The target is a BspA family leucine-rich repeat surface protein from Campylobacter, possibly one domain of it.

Target sequence: SGCKFFNEDIETWDVSHVVDMAWMFYNCTSFNQPLGDWDVSGVENMDSMFEHCTFFNQDLSSWDVSKVENMERMFSGCENFNQPLGGWDVSSVKNMKGMFDNCKTFNQDISGWDVSSVKNMGAMFAGCKNFNQDLSSWNVSNVESMFSMFKGCTSFNQPLNDWDVSRARYMSWMFLGCKTFNQDISSWDVRNVEYMEDMFENCPIDNSNKPSQEQSSIKRNKL

Starting binder, a 64-residue minibinder: MKIKELFKEYKKLLKKLEKRGDKEARHYAAVFRILLTLYKQGQFQKQVEKIAKETIKVMKKRLK

A model of the two together, with the target as the first chain:
């Protein structure tokens, strides 16, 4: 794909005045340059920045991402990406939809992230076959969408019982194909969830561990 | 070709790709924003020119 010129020494570029890095390396399948020294402290948008950078696996732990509001699909399709991100200040991020979609090797400790501003986590870890990190401390109380969040996370089996999911509206396919997941989430308040299609398809979770099906207005009003 | 002329050609091709709904257009727009930033700084002029030329070639190929 047409990004070969980015394999030159771009690490010395002064990007300190850049605010929007959305789509910068989109579909640069061979891109794998060290960017850790870039000053990204002014960036507000990283939407799809490394989407489909199949070979990308560079240490970005030194980045100041504290002003970033959008990380939608930031590493989507980065099949070899597995670098520490736990030190990132993600407290301004509102959108993490698909952030690690198909990051097949990703399994880094992000338990310390302040995700309290995030509204969308749809497909965030979809296809992350190796991912199995403890997210129980995350404050997900503002998240509205969790559709496909752990779809195909064949290794994921961590406690989520303390999550406040009462604001969530979309949970379709959330644990589809989670081959090992069997944690007690029976306490989840899912009364506002409108879409739950195939939430546990191909998932070994015991029925006693599933959320109560006390209401689902979408199942009565499928229109 | 001077960098300003390259940027004119780049923008022209980018607009054509955007009108077609080309999936890569957002990437080429992002590249242009970074190149313009570096150009305004007076830094890396040879690299800016090279990247602009190569991206123009790619966009022309996609428009064929």
């Amino acid at each position: 794909s047409g990004c070969k010129f980015f394999n030159e020494d771009i690490e010395t570029w002064d990007v300190s005045h850049v605010v929007d890095m959305a789509w910068m390396f989109y579909n640069c399948t061979s891109f794998n340059q060290p960017l850790g020294d870039w000053d990204v402290s002014g960036v507000e948008n990283m939407d799809s920045m490394f989407e489909h950078c199949t070979f990308f696996n560079q240490d970005l732990s030194s980045w100041d991402v504290s002003k970033v509001e959008n990380m939608e699909r930031m590493f989507s399709g980065c099949e070899n990406f597995n670098q520490p991100l736990g030190g990132w200040d993600v407290s301004s991020v509102k959108n993490m939809k698909g952030m690690f979609d198909n990051c097949k090797t990703f399994n880094q400790d992000i338990s310390g992230w302040d995700v309290s501003s995030v509204k969308n986590m749809g497909a965030m870890f979809a296809g992350c076959k190796n991912f199995n990190q403890d997210l129980s401390s995350w404050n997900v109380s503002n998240v509205e969408s969790m559709f496909s969040m752990f779809k195909g996370c064949t290794s994921f089996n961590q406690p989520l019982n303390d999550w406040d999911v009462s604001r969530a509206r979309y949970m379709s396919w959330m644990f589809l194909g989670c081959k090992t997941f069997n944690q007690d989430i029976s306490s989840w308040d899912v009364r506002n969830v409108e879409y739950m299609e195939d939430m546990f398809e191909n998932c070994p979770i015991d029925n006693s561990n599933k959320p109560s099906q006390e209401q689902s207005s979408i199942k009565r009003n499928k229109l | 070709m001077k960098i300003k002329e390259l940027f004119k050609e780049y923008k022209k091709l980018l607009k054509k790709l955007e009108k077609r709904g080309d999936k890569e257009a957002r990437h080429y727009a992002a590249v242009f924003r970074i190149l313009l930033t570096l150009y305004k700084q007076g830094q890396f002029q040879k690299q800016v020119e090279k990247i602009a030329k190569e991206t123009i070639k790619v966009m022309k190929k996609r428009l064929k």

Every structure and every effect on binding described here is computed; none has been measured.

### Variant 1: Glu54

The first swap puts isoleucine in place of Glu54, on the binder's third helix. Glu54 lies against the target's Phe5.

The variant is predicted to destabilize the complex, so the starting design remains the best design so far. Ile54 still rests on Phe5, and the contacts don't explain the loss. Greasy character alone evidently isn't enough to earn a gain here.

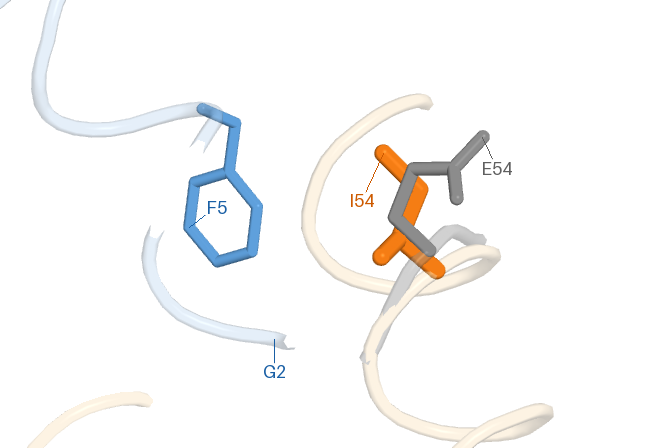
Isoleucine (orange) in place of Glu54 (gray), with the target's Gly2 and Phe5 in blue. Here and below, any dashes link polar atoms that lie close in one sampled model; the discussion ignores those that don't recur across predictions.

### Variant 2: Leu38

This swap is histidine in place of Leu38, on the binder's second helix. Leu38 sits against the target's Trp13, one greasy surface on another.

The variant is predicted to destabilize the complex strongly, and it is dropped. His38 keeps touching Trp13 and even adds a hydrogen bond to the backbone of the target's Asp14. A likely reason is that a polar ring is a poor substitute for a fully greasy side chain beside Trp13, and the new bond doesn't make up for it.

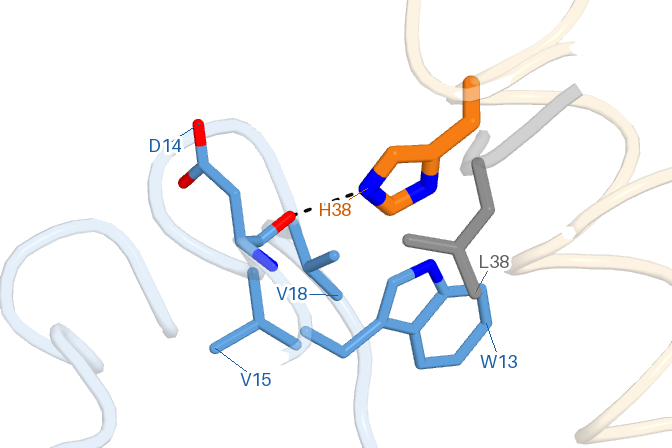
Histidine in place of Leu38, near the target's Trp13, Asp14, Val15 and Val18.

### Variant 3: Thr37

Next comes tryptophan in place of Thr37, also on the second helix. Thr37 is a small side chain that touches the target's Val18.

The swap is predicted to destabilize the complex, and the best design so far keeps its threonine. Trp37 leaves Val18 and leans on the target's His17 instead. Perhaps so large a side chain fits poorly here, where it finds only one neighbor.

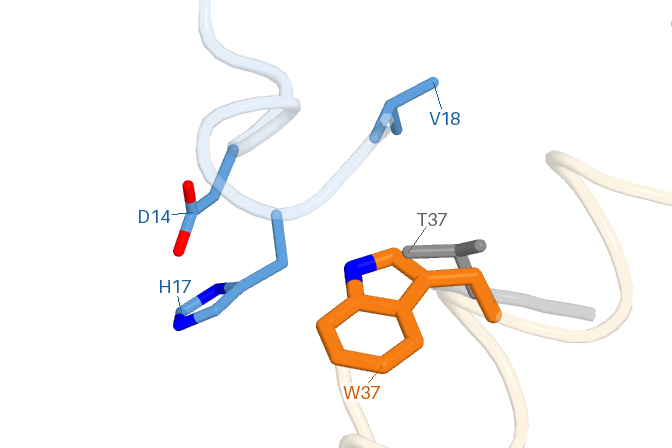
Tryptophan in place of Thr37, with the target's Asp14, His17 and Val18.

### Variant 4: Ala30

Here the swap is glutamate in place of Ala30, in the middle of the second helix. Ala30 tucks its small methyl group against the target's Trp23.

The variant is predicted to destabilize the complex strongly, and Ala30 stays. The model can't place this variant on the target with any confidence, so there are no new contacts to read. The likely problem is a longer, charged side chain where a small, greasy one had met an aromatic ring.

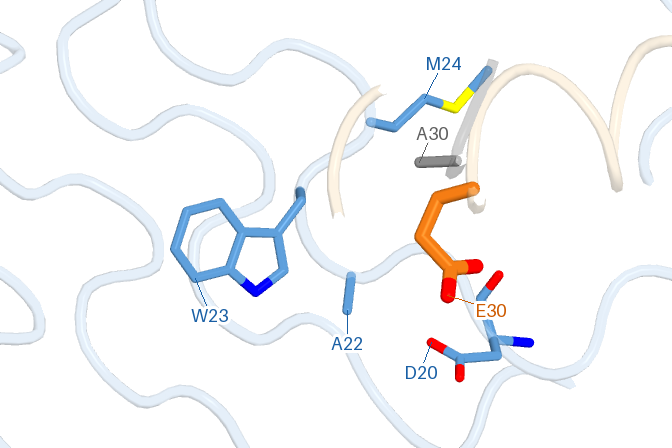
Glutamate in place of Ala30, with the target's Asp20, Ala22, Trp23 and Met24.

### Variant 5: Glu24

This swap reverses a charge: arginine in place of Glu24, on the second helix. Glu24 touches the target's Tyr26 and hydrogen-bonds to its Asn27.

The variant is predicted to destabilize the complex strongly, and it isn't carried forward. Arg24 still touches Tyr26 and gains hydrogen bonds to the backbone of the target's Ser1 and Tyr26, but the bond to Asn27 is gone. Nearby, the binder's His27 loses its contact with the target's Cys3. These losses may matter, though the contacts alone don't account for so large a drop.

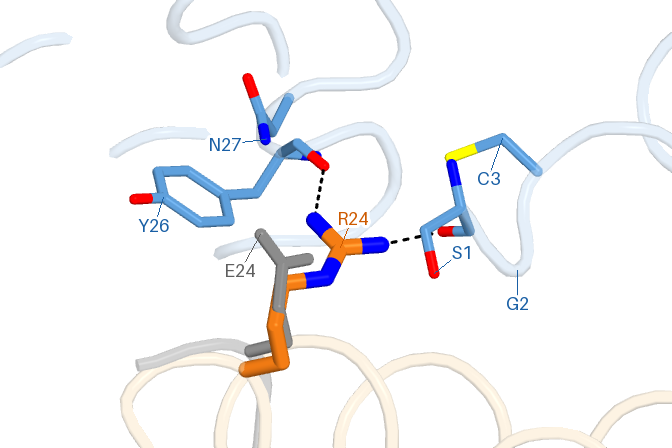
Arginine in place of Glu24, with the target's Ser1, Gly2, Cys3, Tyr26 and Asn27.

### Variant 6: Val31

A gentler swap follows: leucine in place of Val31, on the second helix. Val31 rests against the target's Phe6.

The variant is predicted to destabilize the complex, so valine stays. Leu31 reaches both Phe5 and Phe6 of the target, which makes the result surprising on contacts alone. One possibility is that the extra bulk fits less comfortably than valine does.

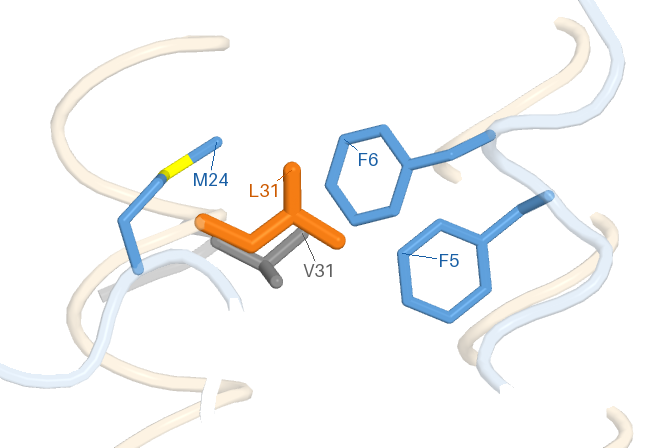
Leucine in place of Val31, with the target's Phe5, Phe6 and Met24.

### Variant 7: Lys50

Now serine goes in place of Lys50, on the third helix. Lys50 forms a salt bridge with the target's Glu8.

The swap is predicted to leave the complex about as stable as before, and with no gain to keep, lysine stays. Ser50 has no lasting contact with the target, while the binder's Ala30 picks up a touch on the target's Met24. The salt bridge probably contributes little overall.

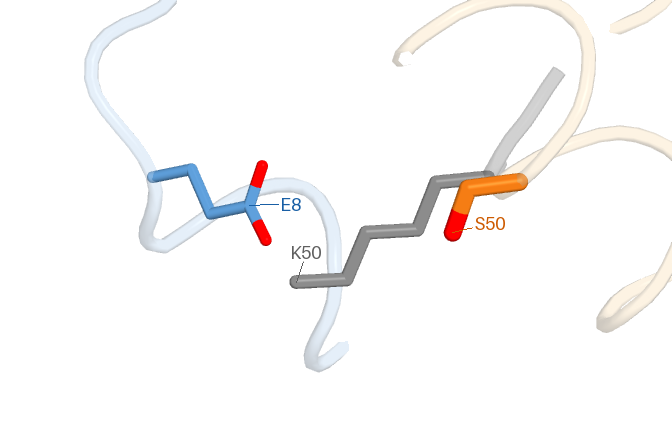
Serine in place of Lys50, with the target's Glu8.

### Variant 8: Thr37 again

This swap is tyrosine in place of Thr37, the position where tryptophan was tried earlier. Thr37 touches only the target's Val18.

The variant is predicted to stabilize the complex, and it becomes the best design so far. Tyr37 lies against the target's Asp14, Val15, His17 and Val18, and hydrogen-bonds to the backbone of Asp14 and His17. The binder's Gln43 also gains a bond to the backbone of Asp14, while its Ile34 lets go of Val18. Tyrosine probably helps by pairing an aromatic ring with a polar hydroxyl, which tryptophan lacks.

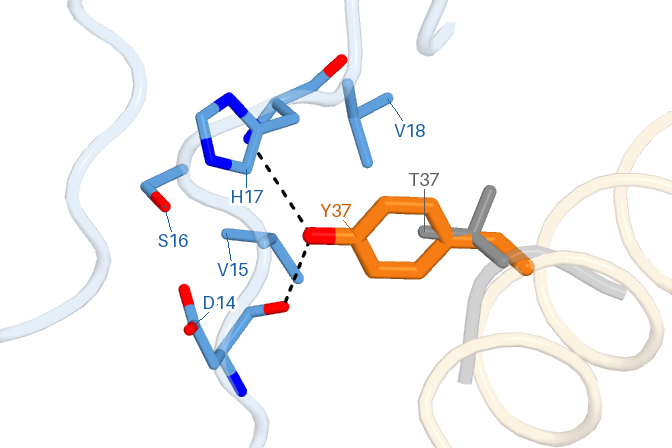
Tyrosine in place of Thr37, with the target's Asp14, Val15, Ser16, His17 and Val18.

### Variant 9: Tyr37

The new residue is tested in turn, with asparagine in place of Tyr37. The tyrosine brings broad contact with the target's loop from Asp14 to Val18, plus two backbone hydrogen bonds.

The swap is predicted to destabilize the complex, and Tyr37 stays. Asn37 only grazes His17 and Val18, and both hydrogen bonds vanish, as does the one from the binder's Gln43. Ile34 regains Val18. A polar group without the ring is probably too small to hold this loop.

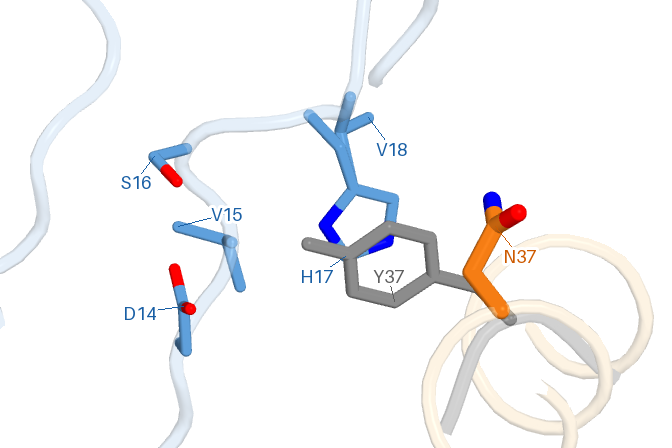
Asparagine in place of Tyr37, with the target's Asp14, Val15, Ser16, His17 and Val18.

### Variant 10: Tyr37 without its hydroxyl

Phenylalanine in place of Tyr37 keeps the ring and removes only the hydroxyl. That makes it a direct test of the hydrogen bonds to the backbone of the target's Asp14 and His17.

The variant is predicted to destabilize the complex strongly, and tyrosine is kept. Phe37 still meets His17 and Val18 but loses Asp14, Val15 and both hydrogen bonds. Gln43 loses its bond too, although Ile34 touches Val18 again. The hydroxyl therefore appears to matter a great deal.

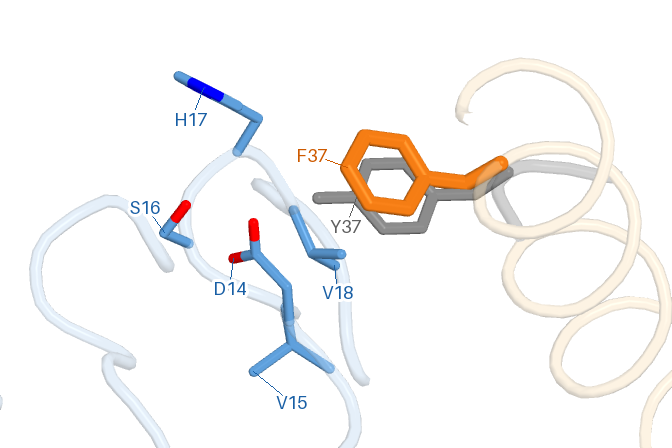
Phenylalanine in place of Tyr37, with the target's Asp14, Val15, Ser16, His17 and Val18.

### Variant 11: Ala30 made smaller

Back in the second helix, glycine goes in place of Ala30. This takes away the methyl group that meets the target's Trp23.

The swap is predicted to destabilize the complex strongly, and the best design so far is unchanged. Gly30 loses Trp23 and has only a faint contact with the target's Ala22, while Ile34 gains Val18. Besides the lost contact, glycine tends to loosen a helix, which may add to the cost.

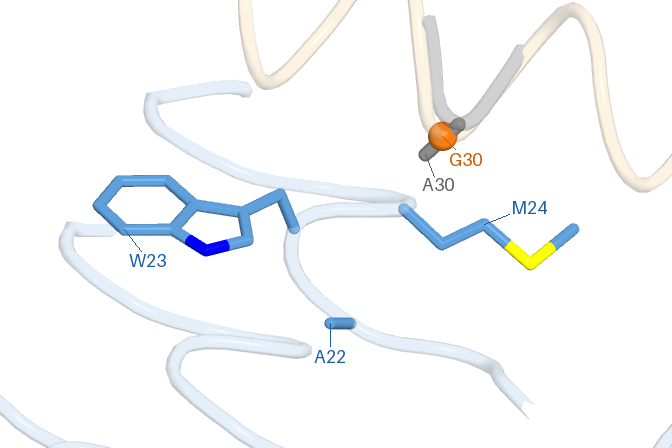
Glycine in place of Ala30, with the target's Ala22, Trp23 and Met24.

### Variant 12: Ala30 made rigid

The same position now receives proline in place of Ala30, the residue resting on the target's Trp23.

This variant, too, is predicted to destabilize the complex strongly, and alanine remains. The model gives no trustworthy placement on the target. Proline commonly disrupts the middle of a helix, so the binder's own shape may suffer here.

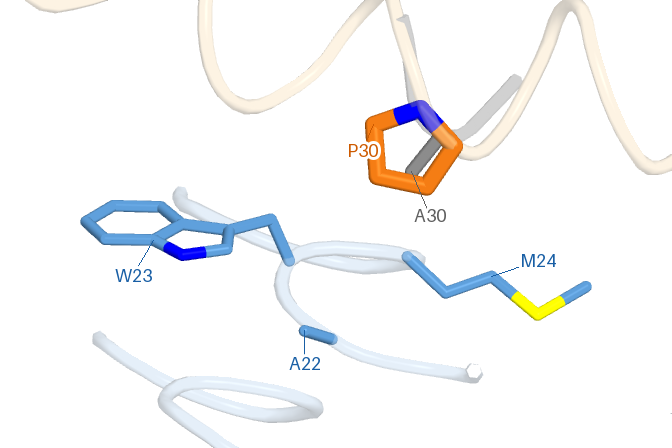
Proline in place of Ala30, laid onto the earlier design's pose, with the target's Ala22, Trp23 and Met24.

### Variant 13: His27

Here tyrosine goes in place of His27, on the second helix. His27 touches the target's Cys3 and Tyr26 and hydrogen-bonds to the backbone of Trp23 and Met24.

The swap is predicted to destabilize the complex strongly, so histidine stays. Tyr27 keeps Cys3 and Tyr26 but makes neither backbone bond, and the binder's Glu24 loses its touch on Tyr26. The missing hydrogen bonds are the likeliest cause.

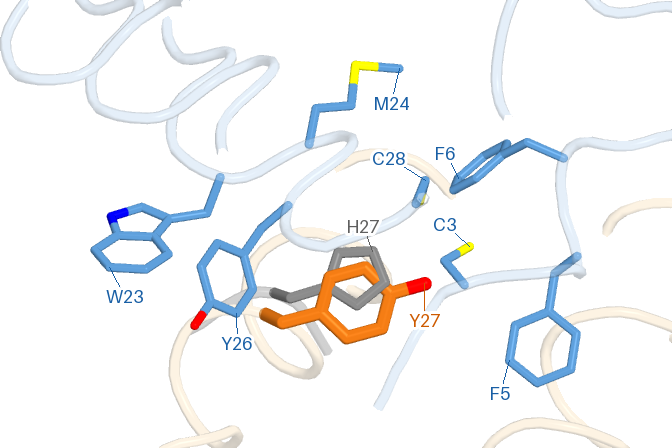
Tyrosine in place of His27, with the target's Cys3, Phe5, Phe6, Trp23, Met24, Tyr26 and Cys28.

### Variant 14: Ile51

On the third helix, histidine goes in place of Ile51, a greasy residue set against the target's Phe5 and Trp13.

The variant is predicted to destabilize the complex, and it is set aside. His51 stays on Phe5 and gains a hydrogen bond to the target's Glu8, but it gives up Trp13, and the binder's Gln47 loses its own bond to Trp13. A polar side chain probably suits this aromatic patch less well.

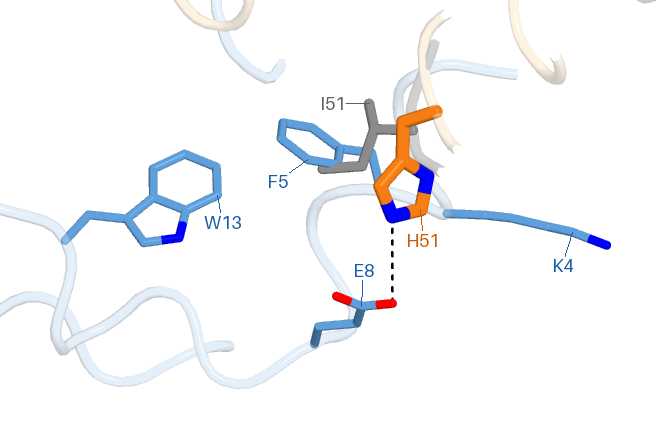
Histidine in place of Ile51, with the target's Lys4, Phe5, Glu8 and Trp13.

### Variant 15: Phe44

This swap is serine in place of Phe44, in the loop between the second and third helices. Phe44 lies against the target's Trp13.

The variant is predicted to stabilize the complex, and it becomes the best design so far. Ser44 has hardly any contact with Trp13, though the binder's Gln43 now touches the target's Asp14. Lost contact can't explain a gain; perhaps a large greasy side chain is simply a poor choice for this loop.

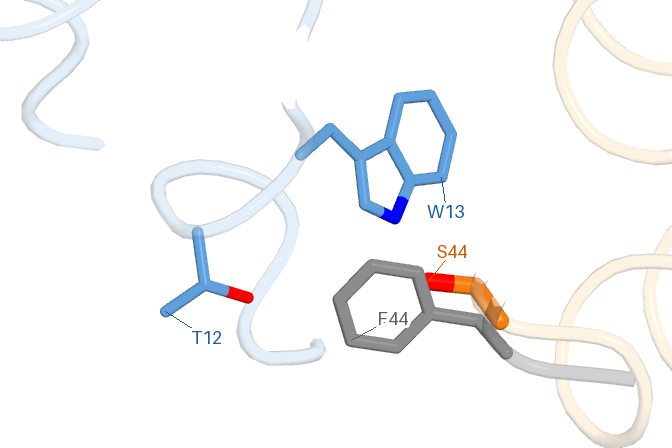
Serine in place of Phe44, with the target's Thr12 and Trp13.

### Variant 16: Lys50 again

Arginine in place of Lys50 keeps the positive charge that pairs with the target's Glu8.

The swap is predicted to leave the complex about equally stable, and lysine is retained. Arg50 makes the same salt bridge. Elsewhere, His27 touches Cys3, Gln47 bonds to the backbone of the target's Asp9, and the binder's Arg26 no longer sits close to the like-charged Arg73 of the target. Together, these shifts bring no clear benefit.

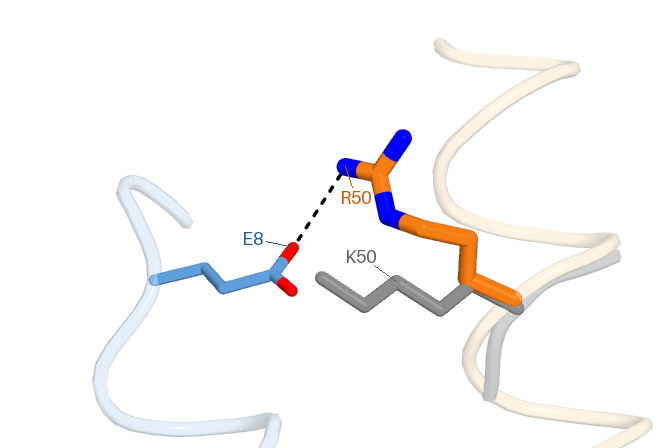
Arginine in place of Lys50, with the target's Glu8.

### Variant 17: Ser44

The last swap is histidine in place of Ser44, the loop residue that only brushes the target's Trp13.

The complex is predicted to be about as stable as before, and serine stays. His44 settles against the target's Thr12 and Trp13, and His27 touches Cys3. More contact at this loop position doesn't seem to buy more stability.

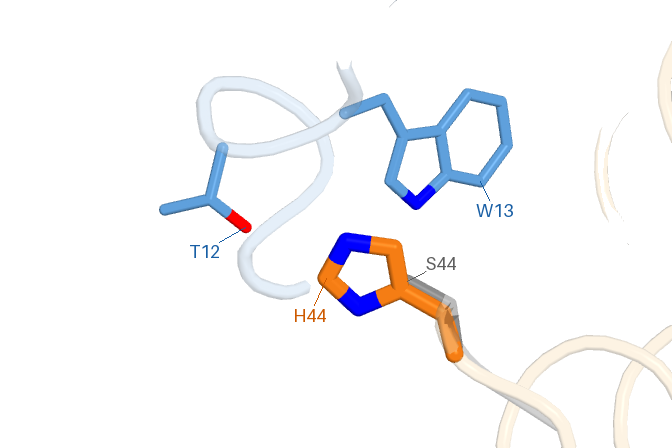
Histidine in place of Ser44, with the target's Thr12 and Trp13.

### The final design

The overall best is the design from variant 15, carrying tyrosine in place of Thr37 and serine in place of Phe44. It is predicted to be far more stable in complex with the target than the starting design.

Final binder: MKIKELFKEYKKLLKKLEKRGDKEARHYAAVFRILLYLYKQGQSQKQVEKIAKETIKVMKKRLK

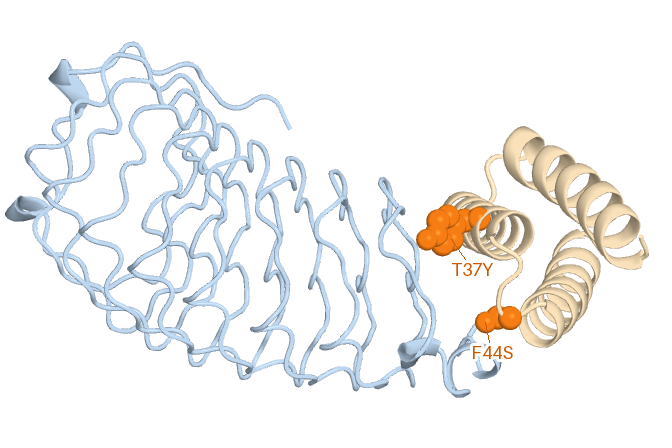
The whole final complex, with the target in pale blue, the binder in pale orange and the side chains that differ from the start as orange spheres.

### What this target wants from a binder

The predictions favor a second helix that carries most of the interface, backed by the third.

Position 37 wants a tyrosine: both its ring and its hydroxyl seem to count against the target's Asp14 to Val18 loop. Threonine, tryptophan, asparagine and phenylalanine all do worse. Position 30 wants alanine against Trp23; glutamate, glycine and proline are all strongly disfavored. Position 27 favors histidine, which reaches the backbone of Trp23 and Met24, and position 24 favors glutamate over arginine.

Near Trp13 and Phe5, keep greasy side chains at positions 38 and 51, where histidine does worse. Valine beats leucine at position 31, and glutamate beats isoleucine at position 54, for reasons the contacts leave open.

Position 50 is tolerant, so its salt bridge with Glu8 looks dispensable. At position 44, serine and histidine are both preferred to phenylalanine, which suggests avoiding a large greasy residue there.

Arg33, which pairs with the target's Asp20, and Ile34, set against Trp13 and Met24, also sit in the final interface. Neither was varied, so their importance remains untested even in prediction.